# Mutating a minibinder against IS605 family transposase orfA

The target is the bacterial IS605 family transposase orfA.

Target sequence: MMPVNKEPYQWSRHAVHAVKYNFVWCLKRRAKVLKNEIANRLEQVLFDVADEHDWEIGSLAIRPDHVHLFVQADTRHAPYQVIHRFKEKSAHVLRKEFDQLHRLPSLWTRSYFVSTTGKVSEEIVGRYIEDQS

Starting minibinder: DIEFEIEIEIKIKNGKIEVEIKGKIKGDKIFIKSMKIKITKGNKSYQLTVAKQEGEEPDEDETEEEEDEDQEFLQKQFLEIVKKQIKEILKELQ

Backbone model:
Amino acid sequence: MMPVNKEPYQWSRHAVHAVKYNFVWCLKRRAKVLKNEIANRLEQVLFDVADEHDWEIGSLAIRPDHVHLFVQADTRHAPYQVIHRFKEKSAHVLRKEFDQLHRLPSLWTRSYFVSTTGKVSEEIVGRYIEDQS
Amino acid sequence: DIEFEIEIEIKIKNGKIEVEIKGKIKGDKIFIKSMKIKITKGNKSYQLTVAKQEGEEPDEDETEEEEDEDQEFLQKQFLEIVKKQIKEILKELQ
Repeated sequence: MMPVNKEPYQWSRHAVHAVKYNFVWCLKRRAKVLKNEIANRLEQVLFDVADEHDWEIGSLAIRPDHVHLFVQADTRHAPYQVIHRFKEKSAHVLRKEFDQLHRLPSLWTRSYFVSTTGKVSEEIVGRYIEDQS
Repeated sequence: DIEFEIEIEIKIKNGKIEVEIKGKIKGDKIFIKSMKIKITKGNKSYQLTVAKQEGEEPDEDETEEEEDEDQEFLQKQFLEIVKKQIKEILKELQ
């Protein structure tokens, strides 16, 4: 049973081997189908995928024709592997549960945009100085 | 199709913003392949890497025009996110 006041996942320092991705992808033919119960179900599926892989969703925005996902994953997975898990599972579940989605030849387009951020120079310099005695 | 690479440097107080954009021009339209944004202020730096990625093989159910429209749509939505990320980075560096 999911709590009503669910807070976003928090980023932690012990996840030093984690990467943060911002994904955007859209529906095939930019169909505006992610509304009401379909959108609610998509949200559940995306969180389930993240939990299965010990990934943390930082923010999620579902629009009728596209999805924005900010997620913390591990460094062992490249972006294409991460988004594949989300796209594959969600397409399978949603097309199985909602007949109207069979009008599309597939749920999602094959393409997406991804970004990642890094913060590097201050921590490296500090560690180097501390290691020198 | 014409491939391009643009490099932009913007000077800011105690630092700079470096932007590299790679993509192609097809007719009168621009299709971004990748973008790197590095923001340096003092001894701190942040790097934002942006890429358009594709899954496996092209979908035969789509025309080239439909694929181009999908990318134009996606890159418009994504650039709005990039703008927010840059603003947040600049605020953190103040």

Every structure and outcome here is a computational prediction, and none has been measured in an experiment.

## F73Y/L74F

Problem: In the binder's helix, F73 rests against target C26, R30, D65 and H66, and L74 against target V24, W25, C26 and F113. What happens when both grow larger with F73Y/L74F?

Solution: Computed binding goes down, and the starting sequence remains the working design. Y73 keeps only target R30 and F74 only target C26, while binder E69 and Q77 also lose contacts. The larger side chains probably fit this surface poorly, though either could be responsible.

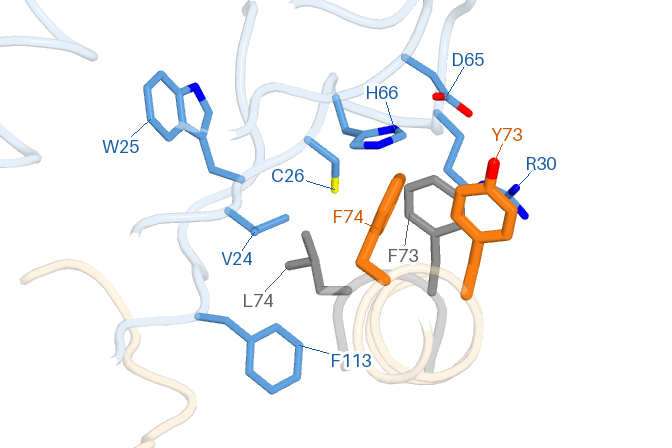
F73Y/L74F beside target V24, C26, R30, H66 and F113, with old side chains in gray, new ones in orange and target residues in blue. Each close-up shows one of several predicted models, with close polar atoms joined by dashes; the text follows the consensus of the predictions, so the two can differ.

## E54R/L74M

Problem: E54, on the binder's fourth strand, forms a salt bridge with target R110, and binder L74 lies against target V24, W25, C26 and F113. How does E54R/L74M fare?

Solution: Computed binding holds steady, and neither mutation is kept. R54 puts a positive charge near target R110, while the flexible M74 retains leucine's contacts and adds target S111 and Y112. A loss and a gain may cancel, or both may be small.

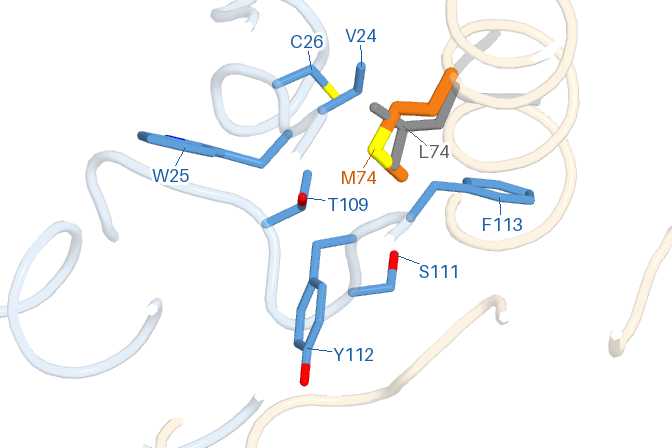
L74M among target V24, W25, C26, S111, Y112 and F113.

## N43S/I81K

Problem: Binder loop residue N43 grazes target E122, and I81 in the helix contacts target N22 and H68. What does N43S/I81K do?

Solution: The modelled interface is about as good as before, so the working design stands. S43 has no stable target contact, and K81 only brushes target N22 and H68. This suggests that the isoleucine's packing contributes little.

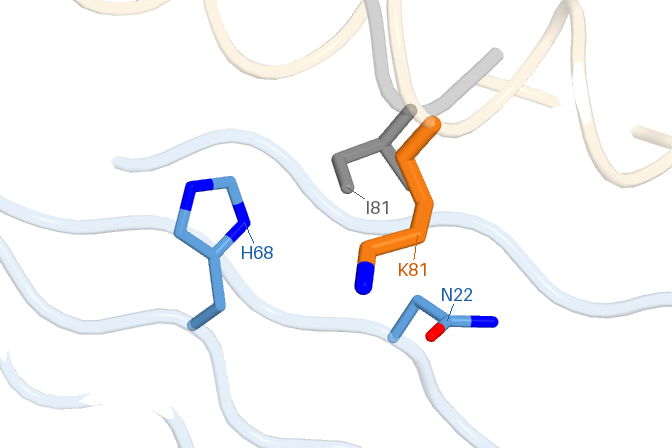
I81K next to target N22 and H68.

## G55D/Q77R

Problem: G55, in the loop after the binder's fourth strand, shares a backbone hydrogen bond with target R110, and helix residue Q77 touches target H66. What comes of adding charges with G55D/Q77R?

Solution: The mutant is computed to be favorable and becomes the working design. D55 keeps the backbone bond, adds packing and hydrogen bonding with target R110, and forms a salt bridge with target K87. R77 still touches target H66. An acid beside these basic residues is a plausible explanation, but neither mutation is tested alone.

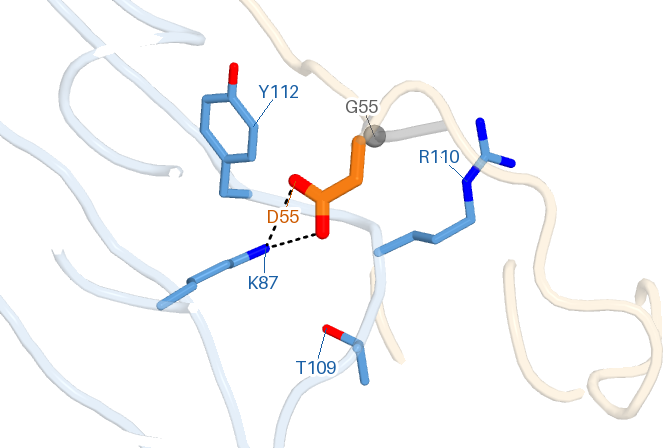
G55D with target K87, T109, R110 and Y112.

## A51L

Problem: A51, on the binder's fourth strand, pairs with target V114 through a backbone hydrogen bond. Does the larger side chain of A51L matter?

Solution: The mutation is computed to be neutral, and alanine stays. L51 makes the same backbone bond and no new contact, which probably explains the result.

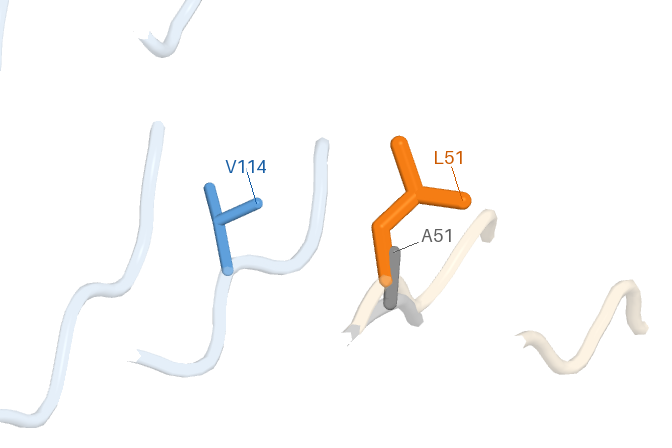
A51L beside target V114.

## Y46M

Problem: Y46, early in the binder's fourth strand, lightly touches target K119. What is the effect of trading its ring for a flexible chain in Y46M?

Solution: Computed binding goes up, and Y46M joins the working design. M46 merely grazes target G118, so the contacts do not explain the gain.

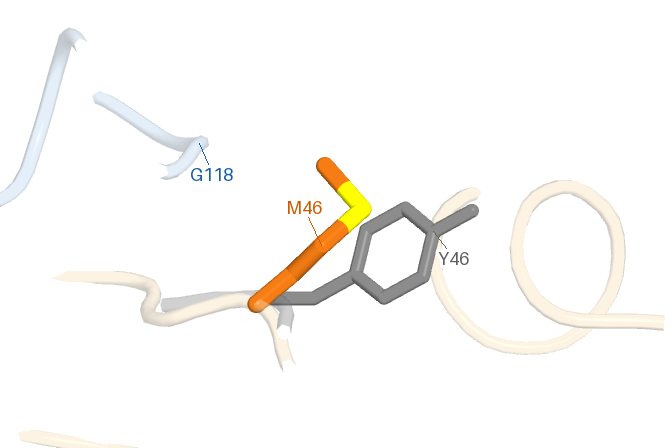
Y46M near target G118, with the old binder superimposed on the new pose.

## A51F/D70H

Problem: Binder A51 bonds to the backbone of target V114, while D70 in the helix forms a salt bridge with target R30 and touches target T109. How does the interface respond to A51F/D70H?

Solution: The modelled interface deteriorates, and the mutant is dropped. F51 gains packing against target P79, V114 and V125. H70 touches target C26, R30 and T109 but makes no salt bridge. Losing that charge pair may be the cost, although the bulk of F51 cannot be ruled out.

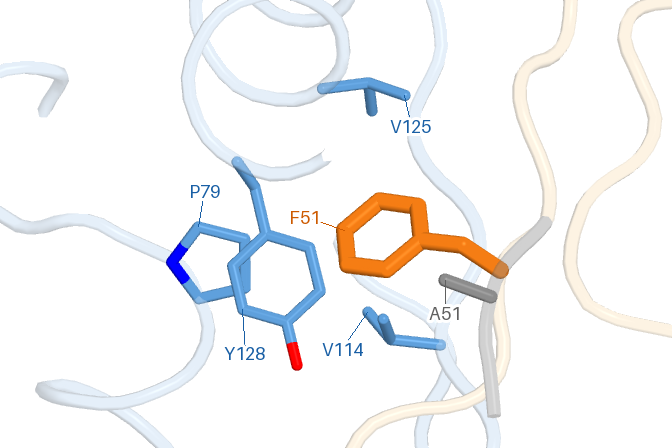
A51F among target P79, V114, V125 and Y128.

## K52H/E54Q

Problem: On the binder's fourth strand, K52 lies against target F113 and E54 pairs with the charge of target R110. What follows from K52H/E54Q?

Solution: The modelled interface improves, and both mutations are carried forward. H52 stays against target F113 and adds a hydrogen bond to target S111. Q54 still contacts target R110, with a hydrogen bond in place of the salt bridge. Neutral polar groups seem to suit this stretch, though the credit belongs to the pair.

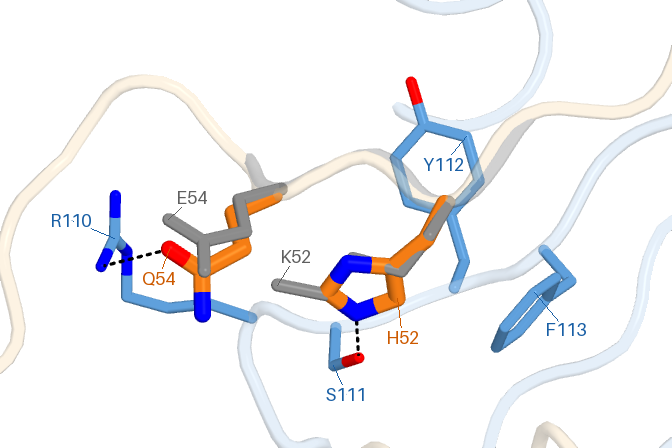
K52H/E54Q alongside target R110, S111, Y112 and F113.

## I32Y/V50W

Problem: I32, on the binder's third strand, grazes target F113, and V50 on the fourth skims target F113, V114 and S115. What do the aromatic rings of I32Y/V50W bring?

Solution: Computed binding goes down sharply, and the working design is unchanged. Y32 has no lasting target contact, while W50 presses against target S111 and F113 and hydrogen-bonds to the serine. The pose shifts: binder T49 switches its backbone bond from target T116 to V114, and binder A51 and L48 lose their partners. The bulky tryptophan probably pushes the paired strands out of register.

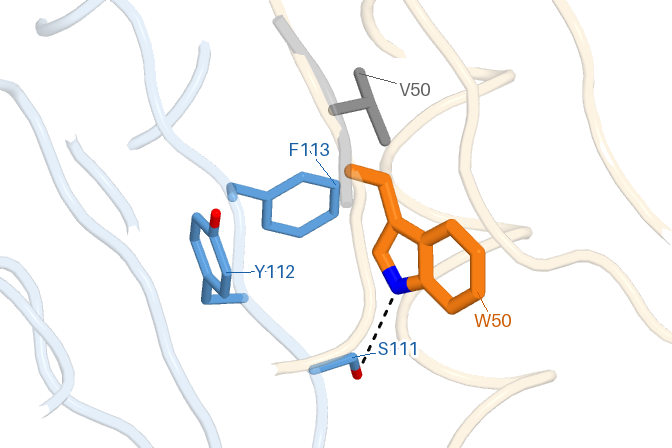
V50W with target S111, Y112 and F113, with the old binder overlaid on the new pose.

## Q53I/D70W

Problem: Binder strand residue Q53 contacts target Y112 and bonds to its backbone, and binder D70 has its salt bridge with target R30. Where does Q53I/D70W lead?

Solution: This mutant is computed to be strongly unfavorable and is set aside. I53 keeps the glutamine's contacts, while W70 rests on target C26 and R30 without the salt bridge. Binder H52, Q54 and D55 also lose interactions. Removing the acid at 70 is again a suspect, though it is never the sole change.

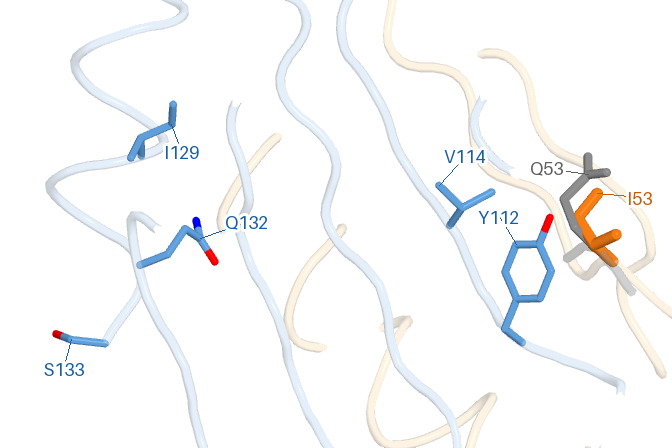
Q53I near target Y112, V114, I129, Q132 and S133.

## A51L/Q54I

Problem: Binder A51 pairs with the backbone of target V114, and Q54 hydrogen-bonds to target R110. What if A51L/Q54I makes the strand more hydrophobic?

Solution: Computed binding hardly moves, and the pair is not adopted. L51 contacts target V114 and I129. I54 gives up the hydrogen bond but lies against target R110 and S111, so added packing may compensate for the lost polar contact.

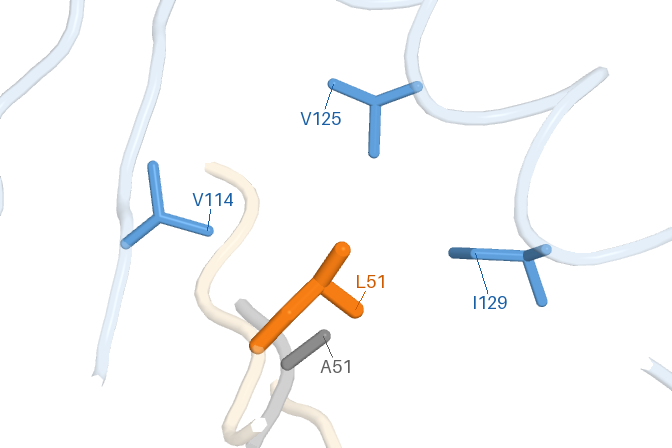
A51L with target V114, V125 and I129.

## Q54D

Problem: Binder Q54 lies against target R110 and hydrogen-bonds to it. How does Q54D, which puts an acid beside that arginine, turn out?

Solution: The mutation is computed to be unfavorable, so glutamine stays. D54 does form a salt bridge with target R110, but binder D55 loses a hydrogen bond to that arginine and binder D59 loses its packing there. The short acid may draw the arginine away from its other partners.

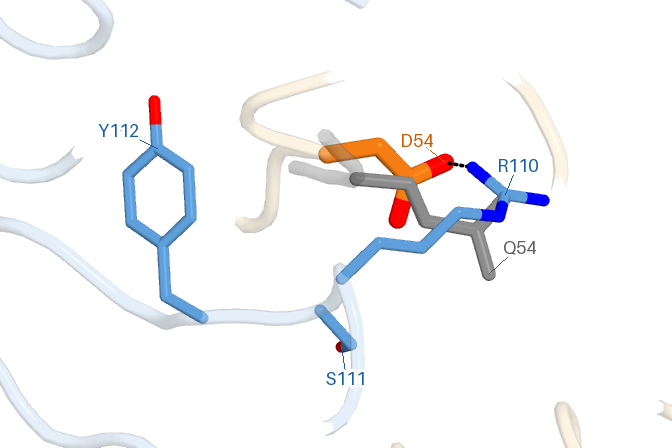
Q54D beside target R110, S111 and Y112.

## A51L with M46, H52 and Q54 in place

Problem: Binder A51 still bonds to the backbone of target V114, but its strand has changed since A51L was first tried. What does A51L alone do now?

Solution: Computed binding again stays level, and alanine is retained. L51 keeps the backbone bond and now reaches target V125 and I129, contacts that appear to be worth little.

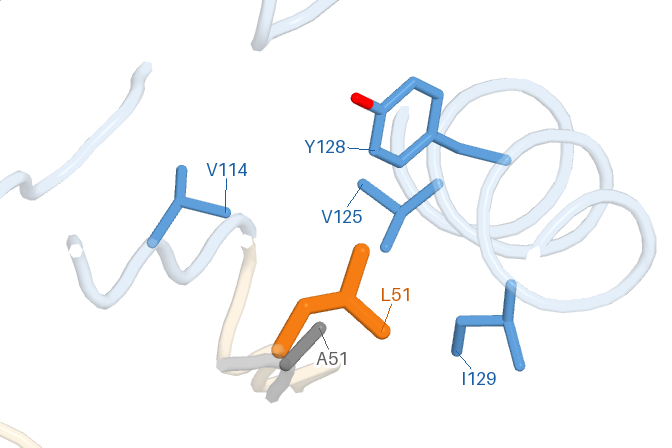
A51L among target V114, V125, Y128 and I129.

## M46Q/T49Y

Problem: On the binder's fourth strand, M46 brushes target G118 and K119, and T49 pairs with the backbone of target T116. What results from M46Q/T49Y?

Solution: The modelled interface neither improves nor deteriorates appreciably, and the working design stands. Q46 skims target T117 and G118, while Y49 keeps the backbone bond and adds contact with target V125. The backbone seems to matter more than the side chain at 49.

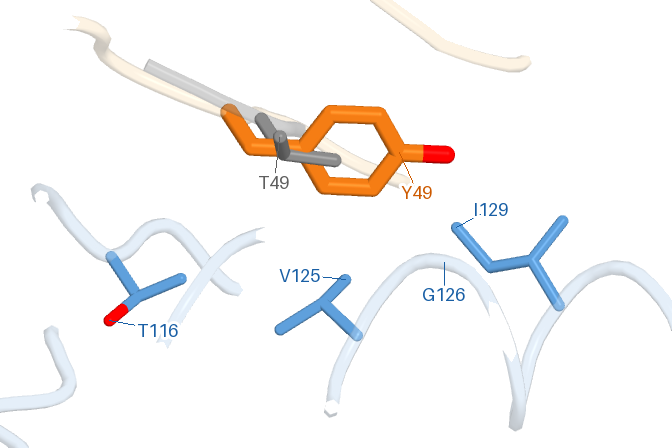
T49Y with target T116, V125, G126 and I129.

## A51L/H52Y

Problem: Binder A51 pairs with target V114, and its neighbor H52 hydrogen-bonds to target S111 and touches target F113. How does A51L/H52Y compare?

Solution: The mutant is computed to be about equivalent and is not kept. L51 makes just the backbone bond, and Y52 preserves both of histidine's interactions while also resting on target S111. One polar ring can apparently stand in for another.

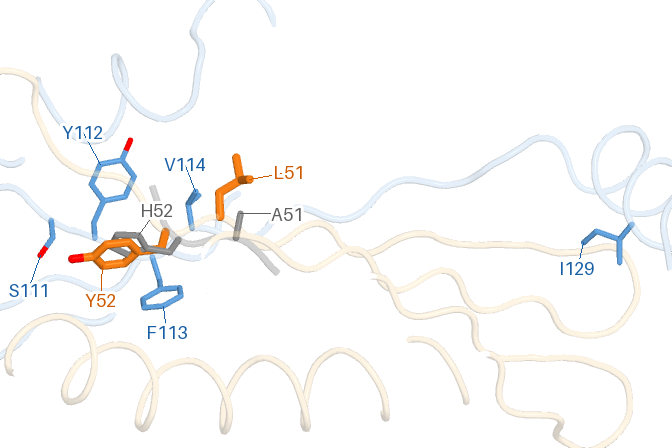
A51L/H52Y along target S111, Y112, F113, V114 and I129.

## M46E/A51V

Problem: Binder M46 sits loosely by target G118 and K119, and A51 bonds to the backbone of target V114. What changes with M46E/A51V?

Solution: There is little change in computed binding, and neither mutation is retained. E46 hydrogen-bonds to the backbone of target G118, and V51 contacts target V125 and I129. These additions may be too peripheral to count.

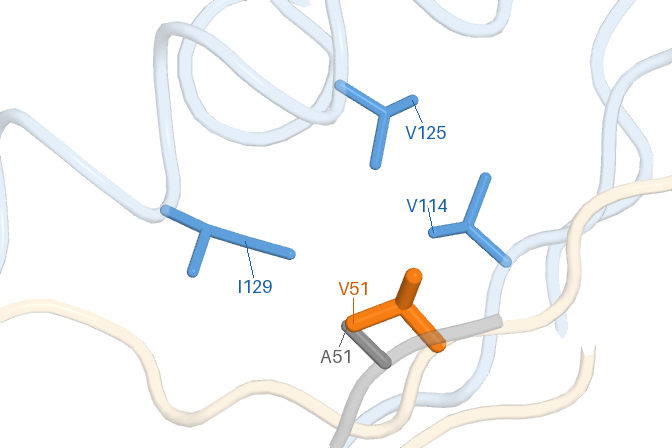
A51V near target V114, V125 and I129.

## H52F/D55G

Problem: Binder H52 engages target S111 and F113, while loop residue D55 forms a salt bridge with target K87 and hydrogen bonds with target R110. What happens with H52F/D55G?

Solution: Computed binding is much the same, and the working design stays. F52 loses the hydrogen bond but spreads across target S111, Y112 and F113, while G55 scarcely reaches target R110. The ring's packing may offset the loop's losses, or D55 may matter less than its contacts suggest.

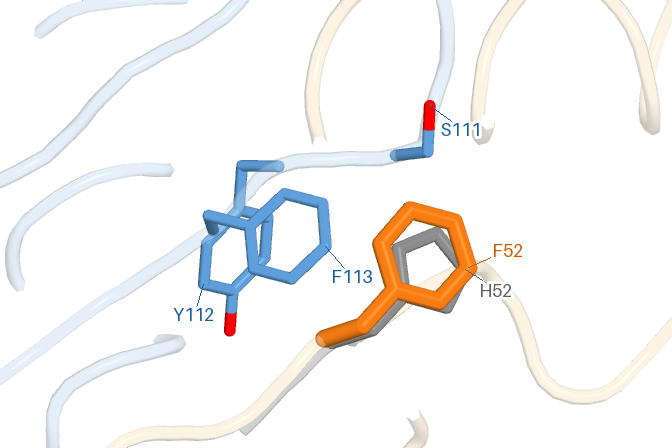
H52F against target S111, Y112 and F113.

## Y46M/K52H/E54Q/G55D/Q77R

The best design overall carries these five mutations. It is computed to be far more favorable than the start, and its interface is predicted with confidence.

Final sequence: DIEFEIEIEIKIKNGKIEVEIKGKIKGDKIFIKSMKIKITKGNKSMQLTVAHQQDEEPDEDETEEEEDEDQEFLQKRFLEIVKKQIKEILKELQ

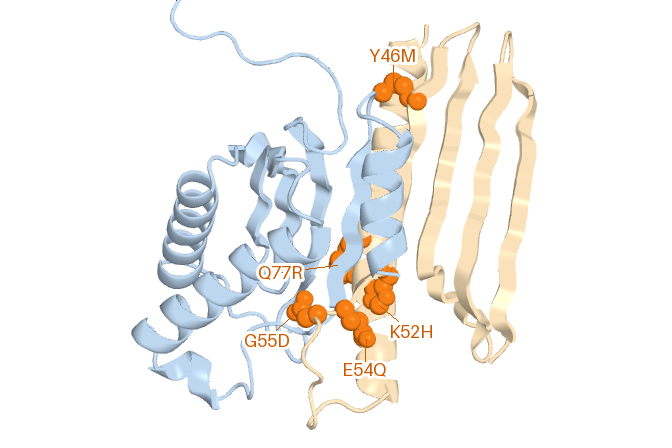
The whole final complex, with the target in pale blue, the binder in pale orange and the side chains that differ from the start as orange spheres.

## What does this target want from a binder?

The predictions favor a binder strand paired in register with the target's strand, with binder T49, A51 and Q53 bonding to the backbones of target T116, V114 and Y112. Extra side-chain packing at binder positions 49 and 51 brings no evident gain. Position 52 suits a ring against target F113, whether histidine, tyrosine or phenylalanine. At 46, methionine is favored over tyrosine, and mutants containing glutamine or glutamate do about as well as methionine.

Near target R110, glutamine is preferred to aspartate at binder position 54. Binder D55 can pair with target K87 and is favorable together with R77, though it is dispensable alongside F52. Other binder acids meet the target's basic loop, with D59 and E62 at target K28, and E69 and D70 at target R30.

The binder's helix supplies hydrophobic packing, with F73, L74 and F78 covering the surface around target V24, C26 and F113. Leucine or the flexible methionine appears to fit at 74.

The predictions argue against enlarging binder positions 73 and 74 together and against aspartate at 54. On the evidence of paired mutations, they also discourage replacing the acid at 70 with a ring, or adding bulk at 32 and 50 that shifts the strand pairing.